# Mutating a nanobody against cyclic pyranopterin monophosphate synthase

The target is bacterial cyclic pyranopterin monophosphate synthase: MSKLSHFDQDGQAHMVSVSDKADSHRKAIAGGTIHMLPDTLALIQQGNSKKGDVLGVARIAAIQAAKRCADLIPLCHPIALSHVSVDFAMDTKLNCIHCSVTVECTGKTGVEMEALTATSVALLTIYDMCKAVDRGMTISDIGLQEKLGGKSGHWKAKK

The starting nanobody, numbered sequentially rather than by an antibody scheme: QVQLVESGGGLAKPGGSLRLSCVATGTLGMILAMGWYRQAPGKDRELVAEITSGGRTTYADSVKGRFTISRDDAKNAVYLQMSDLKSEDTAVYYCNIRDLEIIYDKLALYDYWGQGTRVTVSS

This is the structural model for those sequences.
């Protein structure tokens, strides 16, 4: 039977103790997708948007968000990150942009939430920068793709 | 070494039905869309039907209301139920899977294609 770790025996929210855990290398990869009109995608591809380099801004926003995950997700431990990388793929067939964020640390807990938060903020940043020309954009499929490290070991999302 | 194996094609009479199947083998990343294209003699390959990972379907106008696409994620399979077949549906039908893969922390988009299965509609 699964237990929700963020509630104690009295049903109160708490930040889970990691005092007894050893440091280890941890990595997480999260992804997500933002869908848009073909004209909106073309504008981003050309780099001629009125807001400048949309994906460059989204990359920086994602990196900052990974570092601030504990400020946004209240029961997450603050984690010193060792690496954050962001990649985008523009899909002209499906008229969307796919985002992938990789986060690494050496520490006592995983970085799944950091990768997920960064992905979410990257996609929100793309929305914000392009909303004047496309308010109908939608974000979908934000999820963990892979994690490495810790006692739970390697996990990879289903196809 | 992704391979798509189509089946279910053949000869049909006008008004008849066929069901195409396509099963993917090998290592895929995140399947973004699965679909069917067709190519009639002397024509370009055209989209017939597509289903995305979220379940959204798109159909060519010429087949809307007659064809139904579906998928089985457990088997990495996509199906095309063809009803009320017409002679203009005669073509080679190709399965397509659009896959998003992560290679050394970089995203890559791939289209995989089957060899094709022939559908002939004639009286």
């Amino acid at each position: 039977m699964s237990k929700l770790s963020h509630f104690d025996q009295d049903g109160q929210a708490h930040m889970v103790s990691v005092s007894d855990k050893a440091d280890s290398h941890r990595k997480a990869i999260a992804g997500g997708t933002i869908h848009m009109l073909p004209d909106t995608l073309a504008l981003i591809q050309q780099g001629n948007s009125k807001k400048g380099d949309v994906l460059g801004v989204a990359r920086i926003a994602a990196i900052q968000a990974a570092k601030r995950c504990a400020d946004l997700i209240p029961l997450c431990h603050p984690i010193a990150l060792s690496h954050v990388s962001v990649d985008f793929a523009m899909d002209t067939k499906l008229n969307c942009i796919h985002c992938s964020v990789t986060v690494e640390c050496t520490g006592k807990t995983g970085v799944e939430m950091e990768a997920l938060t960064a992905t979410s903020v990257a996609l929100l940043t793309i929305y914000d920068m392009c909303k004047a020309v496309d308010r109908g954009m939608t974000i979908s499929d934000i999820g963990l793709q892979e994690k490495l490290g810790g006692k739970s070991g390697h996990w990879k999302a289903k196809k | 070494q992704v391979q798509l194996v189509e089946s279910g094609g053949g000869l049909a009479k006008p008004g008849g039905s066929l069901r195409l199947s396509c099963v993917a083998t090998g290592t895929l990343g995140m399947i973004l869309a699965m679909g069917w294209y067709r190519q009639a003699p002397g024509k370009d390959r055209e989209l017939v039907a597509e289903i995305t990972s979220g379940g959204r379907t798109t159909y060519a106008d010429s087949v809307k209301g007659r064809f139904t696409i579906s998928r089985d994620d457990a088997k990495n399979a996509v199906y095309l139920q063809m009803s009320d077949l017409k002679s203009e549906d005669t073509a080679v039908y190709y399965c397509n899977i659009r896959d998003l893969e992560i290679i050394y922390d970089k995203l890559a988009l791939y289209d995989y294609w089957g060899q094709g299965t022939r559908v002939t509609v004639s009286s």

All structures here are computer models, and every effect on binding is predicted from them rather than measured.

## R56S

Arg56, in the binder's CDR2, has no consistent contact with the target. Swapping it for serine leaves the prediction essentially unchanged, so the starting sequence remains the working design. Ser56 makes no lasting contact either, which probably explains the indifference.

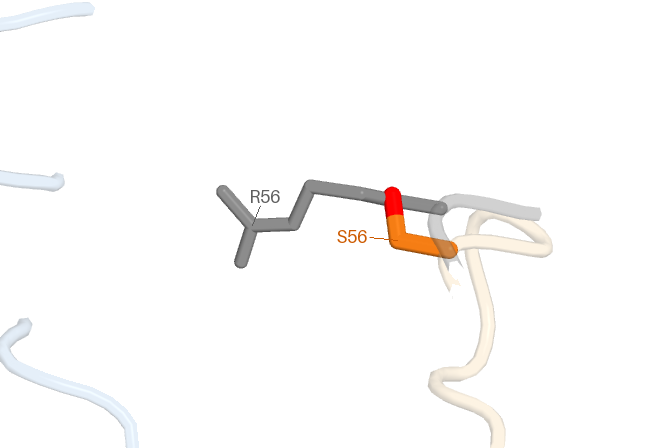
R56S, with the old side chain gray and the new one orange; target residues are blue in close-ups, but none is near enough to draw here. In every panel, a dashed line is a polar contact in that particular model; the text goes by what most predictions agree on, which may be fewer bonds.

## A33L+A108R

Ala33 in CDR1 rests against target Leu94, while Ala108 in CDR3 has no regular partner. This candidate comes out ahead in the prediction and becomes the working design.

Leu33 reaches both Lys93 and Leu94 on the target, and Arg108 just grazes target Asp87. Elsewhere, binder Met30 gains a contact with target Asp141, binder Arg98 leaves Leu94, and binder Asp111 loses its salt bridge to Lys93. Better nonpolar coverage of the target's Lys93–Leu94 loop is a plausible reason for the gain, though neither mutation is tested alone.

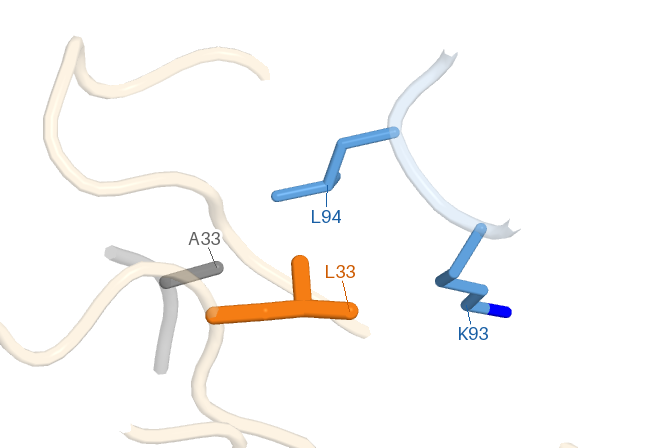
A33L beside target Lys93 and Leu94.

## R98Y+R108P

In CDR3, Arg98 forms a salt bridge with target Asp91 and leans on Lys93, while Arg108 brushes target Asp87. The result is a far poorer predicted binder, and both arginines stay.

Tyr98 hydrogen-bonds to Asp91 and contacts target Lys93 and Leu94, but Pro108 finds no partner. Binder Glu50 and Asp105 lose their salt bridges, although Asp111 regains its own. The cost may come from weaker charge pairing, from proline restricting the backbone next to binder Leu107, or both.

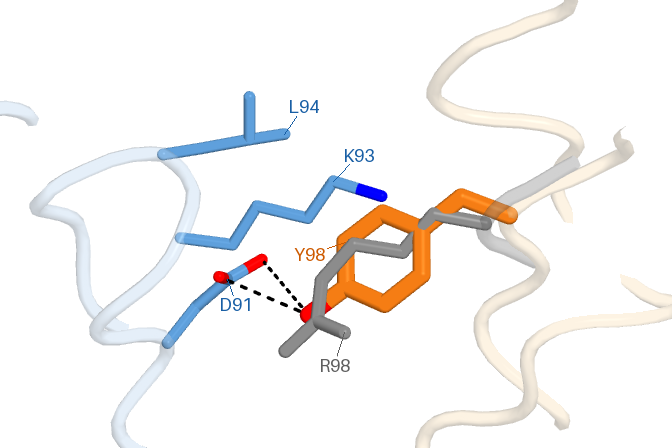
R98Y with target Asp91, Lys93 and Leu94.

## I31F+L107Y

Ile31 in CDR1 makes no persistent contact. Leu107 in CDR3 nestles among the target's strand residues Phe88, Ala89, His98, Cys99 and Ser100, with a backbone hydrogen bond to Asp87. The candidate falls far behind in the prediction and is dropped.

No reliable binding arrangement emerges, so the new contacts are unknown. Tyrosine may be too large or polar for the leucine's site, but Phe31 could also contribute.

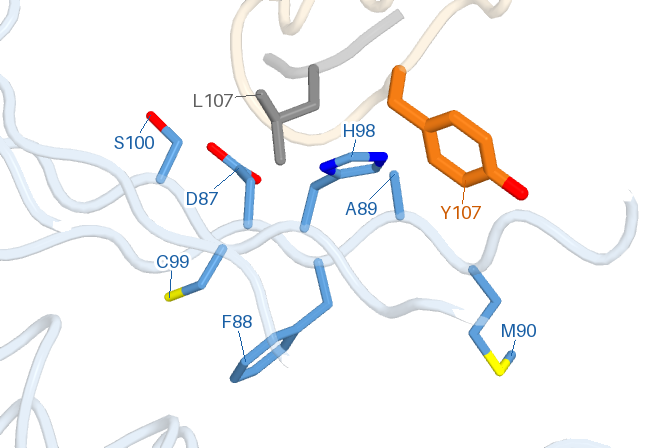
L107Y among target residues including Asp87, Phe88, Ala89, His98 and Ser100.

## L109I

Leu109 in CDR3 lies against target Asp91. With isoleucine there, the prediction is about level, and the working design keeps leucine. Ile109 touches the same residue, which suggests that this position tolerates different branching when size and hydrophobicity are preserved.

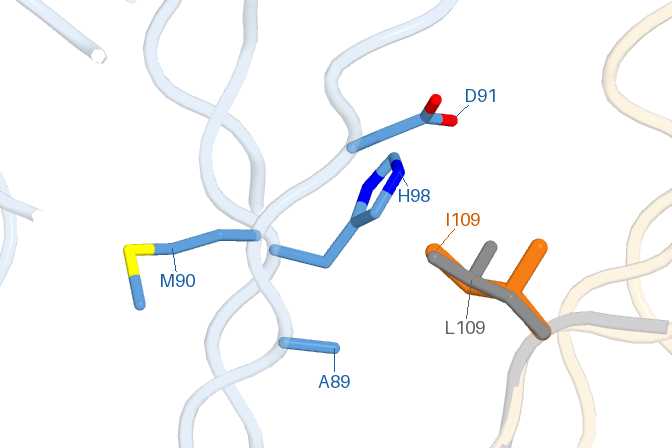
L109I near target Ala89, Met90, Asp91 and His98.

## T52W

Thr52 in CDR2 makes only glancing contact with target Leu94. Tryptophan here gives a much poorer predicted binder and is not kept.

The nanobody cannot be placed on the target with confidence. Because this is a single mutation, the loss belongs to Trp52, whose large ring system probably lacks room. A light contact need not mean there is space to fill.

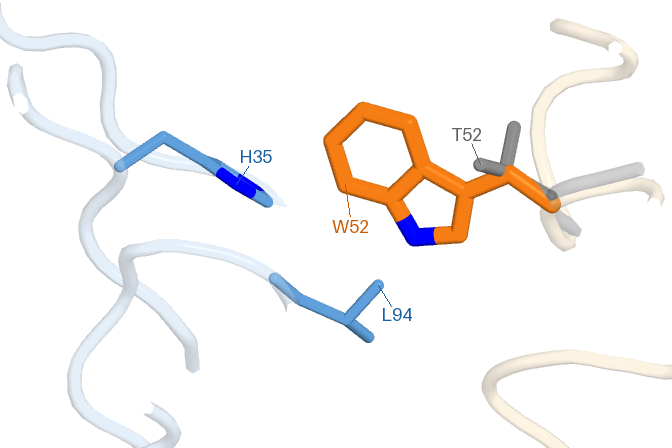
T52W with target His35 and Leu94.

## I102L+Y110F

Both positions are in CDR3: Ile102 touches target Gln145, and Tyr110 has no stable target contact. The pair comes out ahead in the prediction, and both mutations join the working design.

Leu102 now sits against target Ile29, while Phe110 still has no partner. Binder Met30 loses target Asp141, and the salt bridge from binder Asp105 to target Lys27 disappears. Giving an aliphatic side chain a hydrophobic neighbor in place of a polar one could outweigh those losses, though an indirect benefit from Phe110 is also possible.

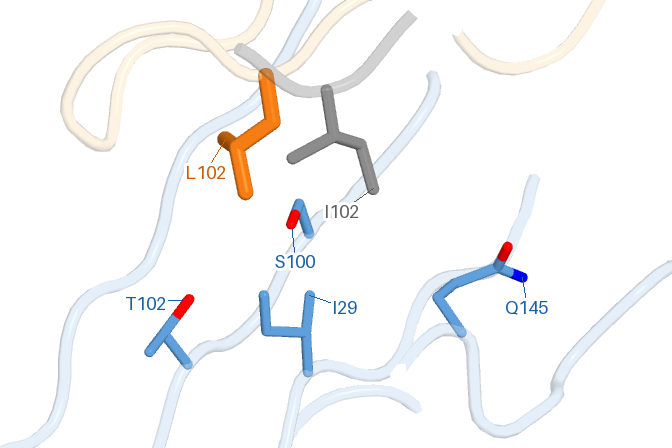
I102L with target Ile29, Ser100, Thr102 and Gln145.

## L33M+L107W

Binder Leu33 covers target Lys93 and Leu94, while binder Leu107 occupies its site on the target's strands, between Phe88–Ala89 and His98–Ser100. Replacing both puts the candidate far behind in the prediction, and the working design is unchanged.

The models settle on no trustworthy complex from which to read contacts. Tryptophan is much bulkier than leucine and may not fit the strand site, though the more flexible methionine at position 33 could share the blame.

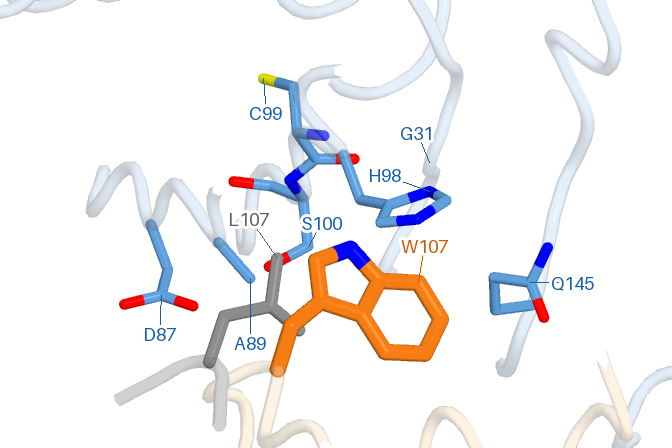
L107W among target residues including Asp87, Ala89, His98, Cys99 and Ser100.

## L32T+L109W

Leu32 in CDR1 contacts target Leu94 and His98, and binder Leu109 now covers target Ala89 and Asp91. This candidate is a poorer predicted binder, so both leucines remain.

Thr32 only skims target Asp91, Leu94 and His98, whereas Trp109 keeps the leucine's partners and adds His98. Some contacts appear elsewhere, but binder Leu33 loses Leu94 and binder Leu107 loses His98. The smaller threonine may leave a gap, or tryptophan may displace its neighbors.

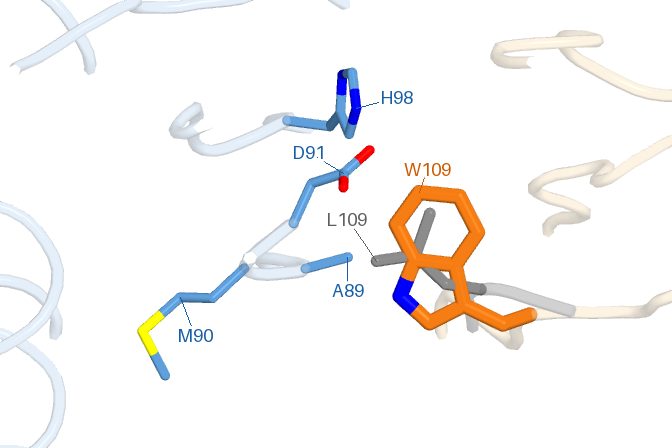
L109W near target Ala89, Met90, Asp91 and His98.

## D105E

Asp105 in CDR3 is only just within reach of target His83, Ser85, Asp87 and Thr102. Glutamate makes this a better predicted binder, and the mutation enters the working design.

Glu105 hydrogen-bonds to both His83 and Ser85 and also rests against His83. Its charge is the same as aspartate's, so the extra methylene probably helps by bringing the carboxylate within bonding distance. The gain comes despite a nearby negative charge, target Glu104, and the loss of a backbone hydrogen bond between binder Leu28 and target Lys159.

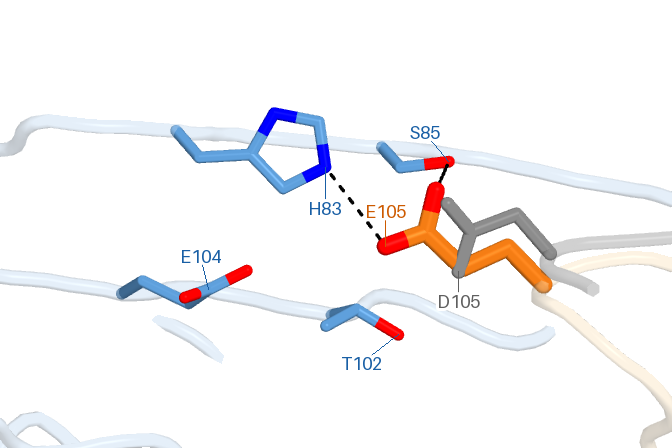
D105E with target His83, Ser85, Thr102 and Glu104.

## L32W+L109P

Binder Leu32 sits against target Leu94 and His98, and binder Leu109 against target Ala89 and Asp91. In the prediction this pair comes out far behind, and neither mutation is carried forward.

The bound arrangement is too uncertain to interpret. Tryptophan could overcrowd the space beside Leu94, while proline, which restricts the backbone and removes its amide hydrogen, could distort the stretch of CDR3 that carries Leu107.

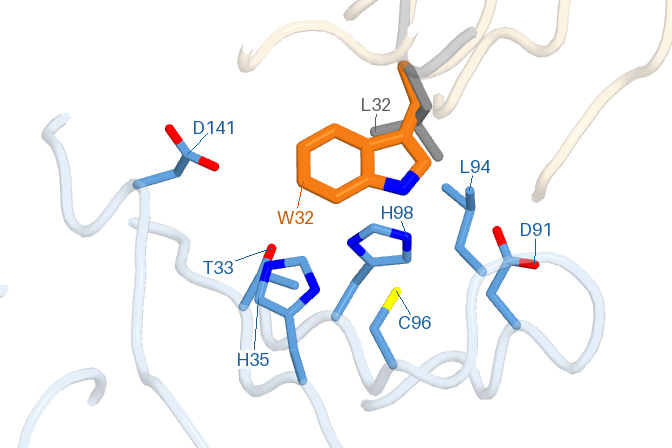
L32W among target residues including His35, Asp91, Leu94 and His98.

## R98Q+E105Q

Binder Arg98 pairs with the charge of target Asp91 and touches Lys93, while binder Glu105 hydrogen-bonds to target His83 and Ser85. With glutamine at both positions the candidate is a poorer predicted binder, so the charged residues stay.

Gln98 offers Asp91 a hydrogen bond in place of the salt bridge. Gln105 keeps the hydrogen bond to His83 but merely touches Ser85. Binder Glu50 also loses its salt bridge to Lys93, as it does in the Tyr98 candidate, and binder Leu32 leaves target Leu94. Neutral amides seem to reproduce only part of the polar network, although the cost cannot be divided between the two mutations.

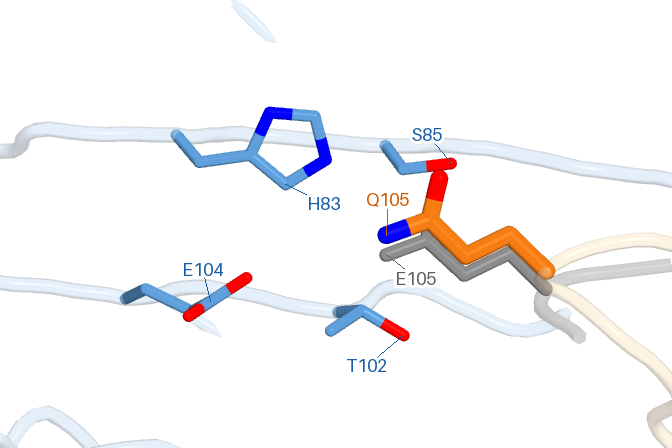
E105Q with target His83, Ser85, Thr102 and Glu104.

## L107W+L109Y

These two CDR3 leucines cover adjoining parts of the target's strands, Leu107 around Phe88, Ala89 and His98–Ser100, and Leu109 over Ala89 and Asp91. The double mutant is a much poorer predicted binder and is set aside.

No convincing placement on the target is found. Both candidates containing Trp107 end this way, which is consistent with a size limit there, though each carries a second mutation.

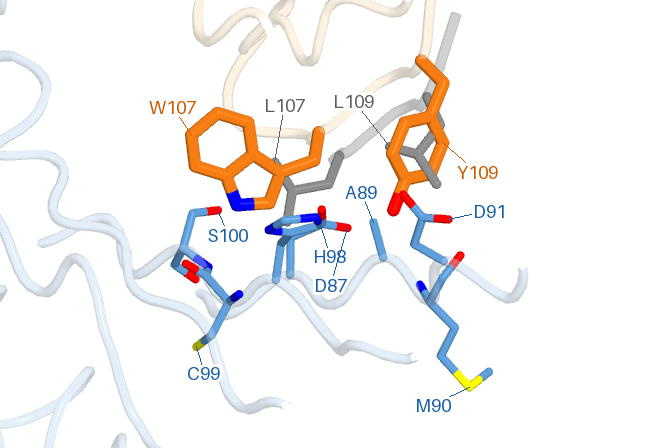
L107W+L109Y with target residues including Asp87, Ala89, Asp91, His98 and Ser100.

## L33W+L100F

Leu33 in CDR1 lies on target Lys93 and Leu94, and Leu100 in CDR3 touches target His98. The candidate lands far behind in the prediction, leaving both leucines in the working design.

The models give no dependable view of where the aromatic rings would sit. One or both may be too bulky to let the surrounding binder residues reach their usual partners.

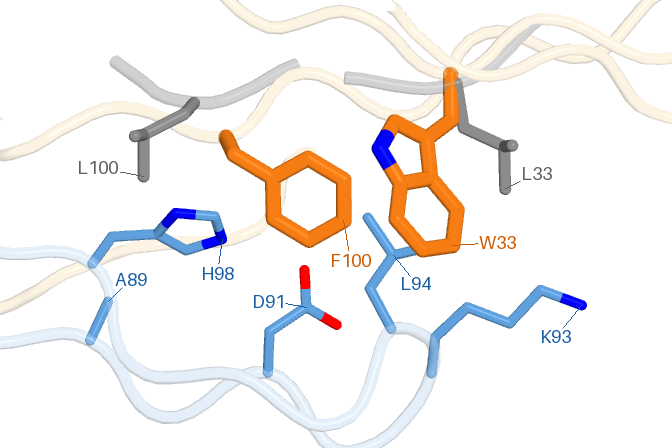
L33W+L100F laid onto the working design's pose, with target Ala89, Asp91, Lys93, Leu94 and His98.

## L107F+L109E

Binder Leu107 fills its strand site and hydrogen-bonds through its backbone to target Asp87, while binder Leu109 contacts target Ala89 and Asp91. These mutations produce a far poorer predicted binder and are not kept.

Phe107 preserves the leucine's contacts, including the backbone bond, but Glu109 has no lasting partner. Binder Arg98 loses both its salt bridge to Asp91 and its contact with target Lys93, and binder Leu33 leaves target Leu94. A likely explanation is that a carboxylate beside Asp91 is repelled and disturbs the charge pairing there. A cost from the larger Phe107 cannot be excluded.

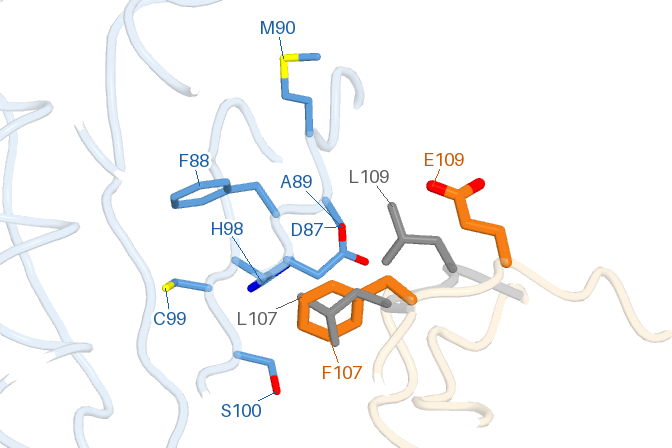
L107F+L109E with target residues including Asp87, Phe88, Ala89, His98 and Ser100.

## L107E

Here binder Leu107, the partner of target Phe88, Ala89, His98, Cys99 and Ser100, is changed alone. The candidate comes out far behind in the prediction, and leucine stays.

Glu107 keeps the backbone hydrogen bond to target Asp87, still touches His98 and Ser100, and adds a hydrogen bond to the Ser100 backbone. Binder Lys106 even gains a salt bridge with Asp87. However, the contacts with Phe88, Ala89 and Cys99 are gone. The new polar interactions apparently cannot repay the lost hydrophobic packing and the cost of partly removing a charge from water.

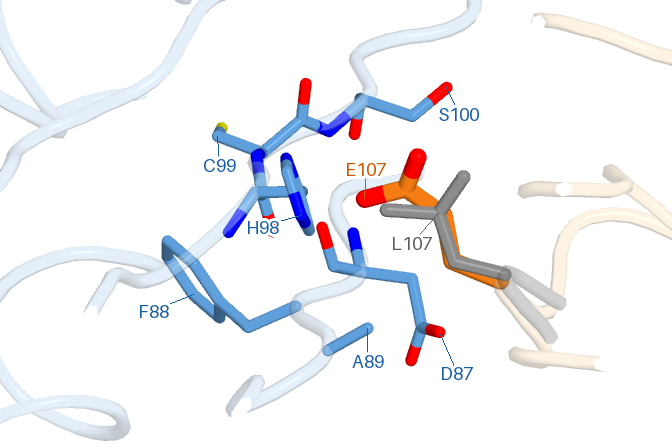
L107E with target Asp87, Phe88, Ala89, His98, Cys99 and Ser100.

## The final design and what the predictions favor

The best design carries A33L+I102L+D105E+A108R+Y110F. It is a far better predicted binder than the starting nanobody, and its interface is modelled with confidence.

Its sequence: QVQLVESGGGLAKPGGSLRLSCVATGTLGMILLMGWYRQAPGKDRELVAEITSGGRTTYADSVKGRFTISRDDAKNAVYLQMSDLKSEDTAVYYCNIRDLELIYEKLRLFDYWGQGTRVTVSS

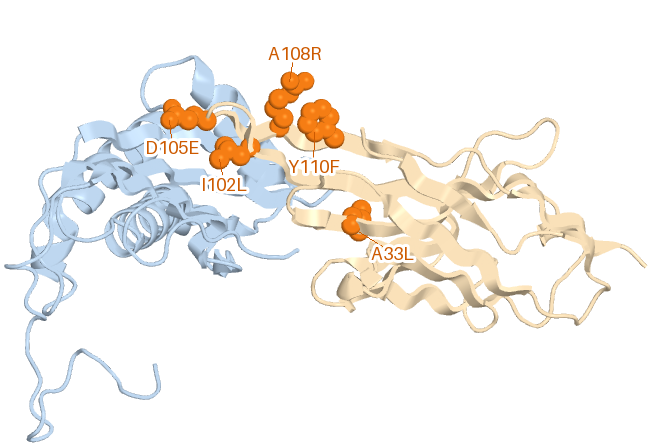
The whole final complex, with the target pale blue, the binder pale orange and the side chains that differ from the start as orange spheres.

The predictions favor medium-sized aliphatic side chains across this target's strands and the adjoining loop. Binder Leu107 is central, lying among target Phe88, Ala89 and His98–Ser100 with its backbone bonded to Asp87. Around it, binder Leu109 covers target Ala89 and Asp91, and isoleucine does about as well at that position. Binder Leu32, Leu33 and Leu100 together cover target Lys93, Leu94 and His98, while binder Leu102 meets target Ile29.

At the polar contacts, the predictions favor matching charge and sufficient reach. Binder Arg98 pairs with target Asp91, and binder Glu50 with target Lys93. At binder position 105, glutamate is preferred to aspartate, probably because it reaches target His83 and Ser85. Binder Arg108 and Phe110 arrive alongside other mutations and make little or no contact, so their own value is unknown.

The clearest things to avoid are glutamate at binder position 107 and tryptophan at 52, each tested alone. Paired mutations also argue, less directly, against aromatic rings in place of the interface leucines, against acid or proline at 109, and against neutralizing 98 and 105 together.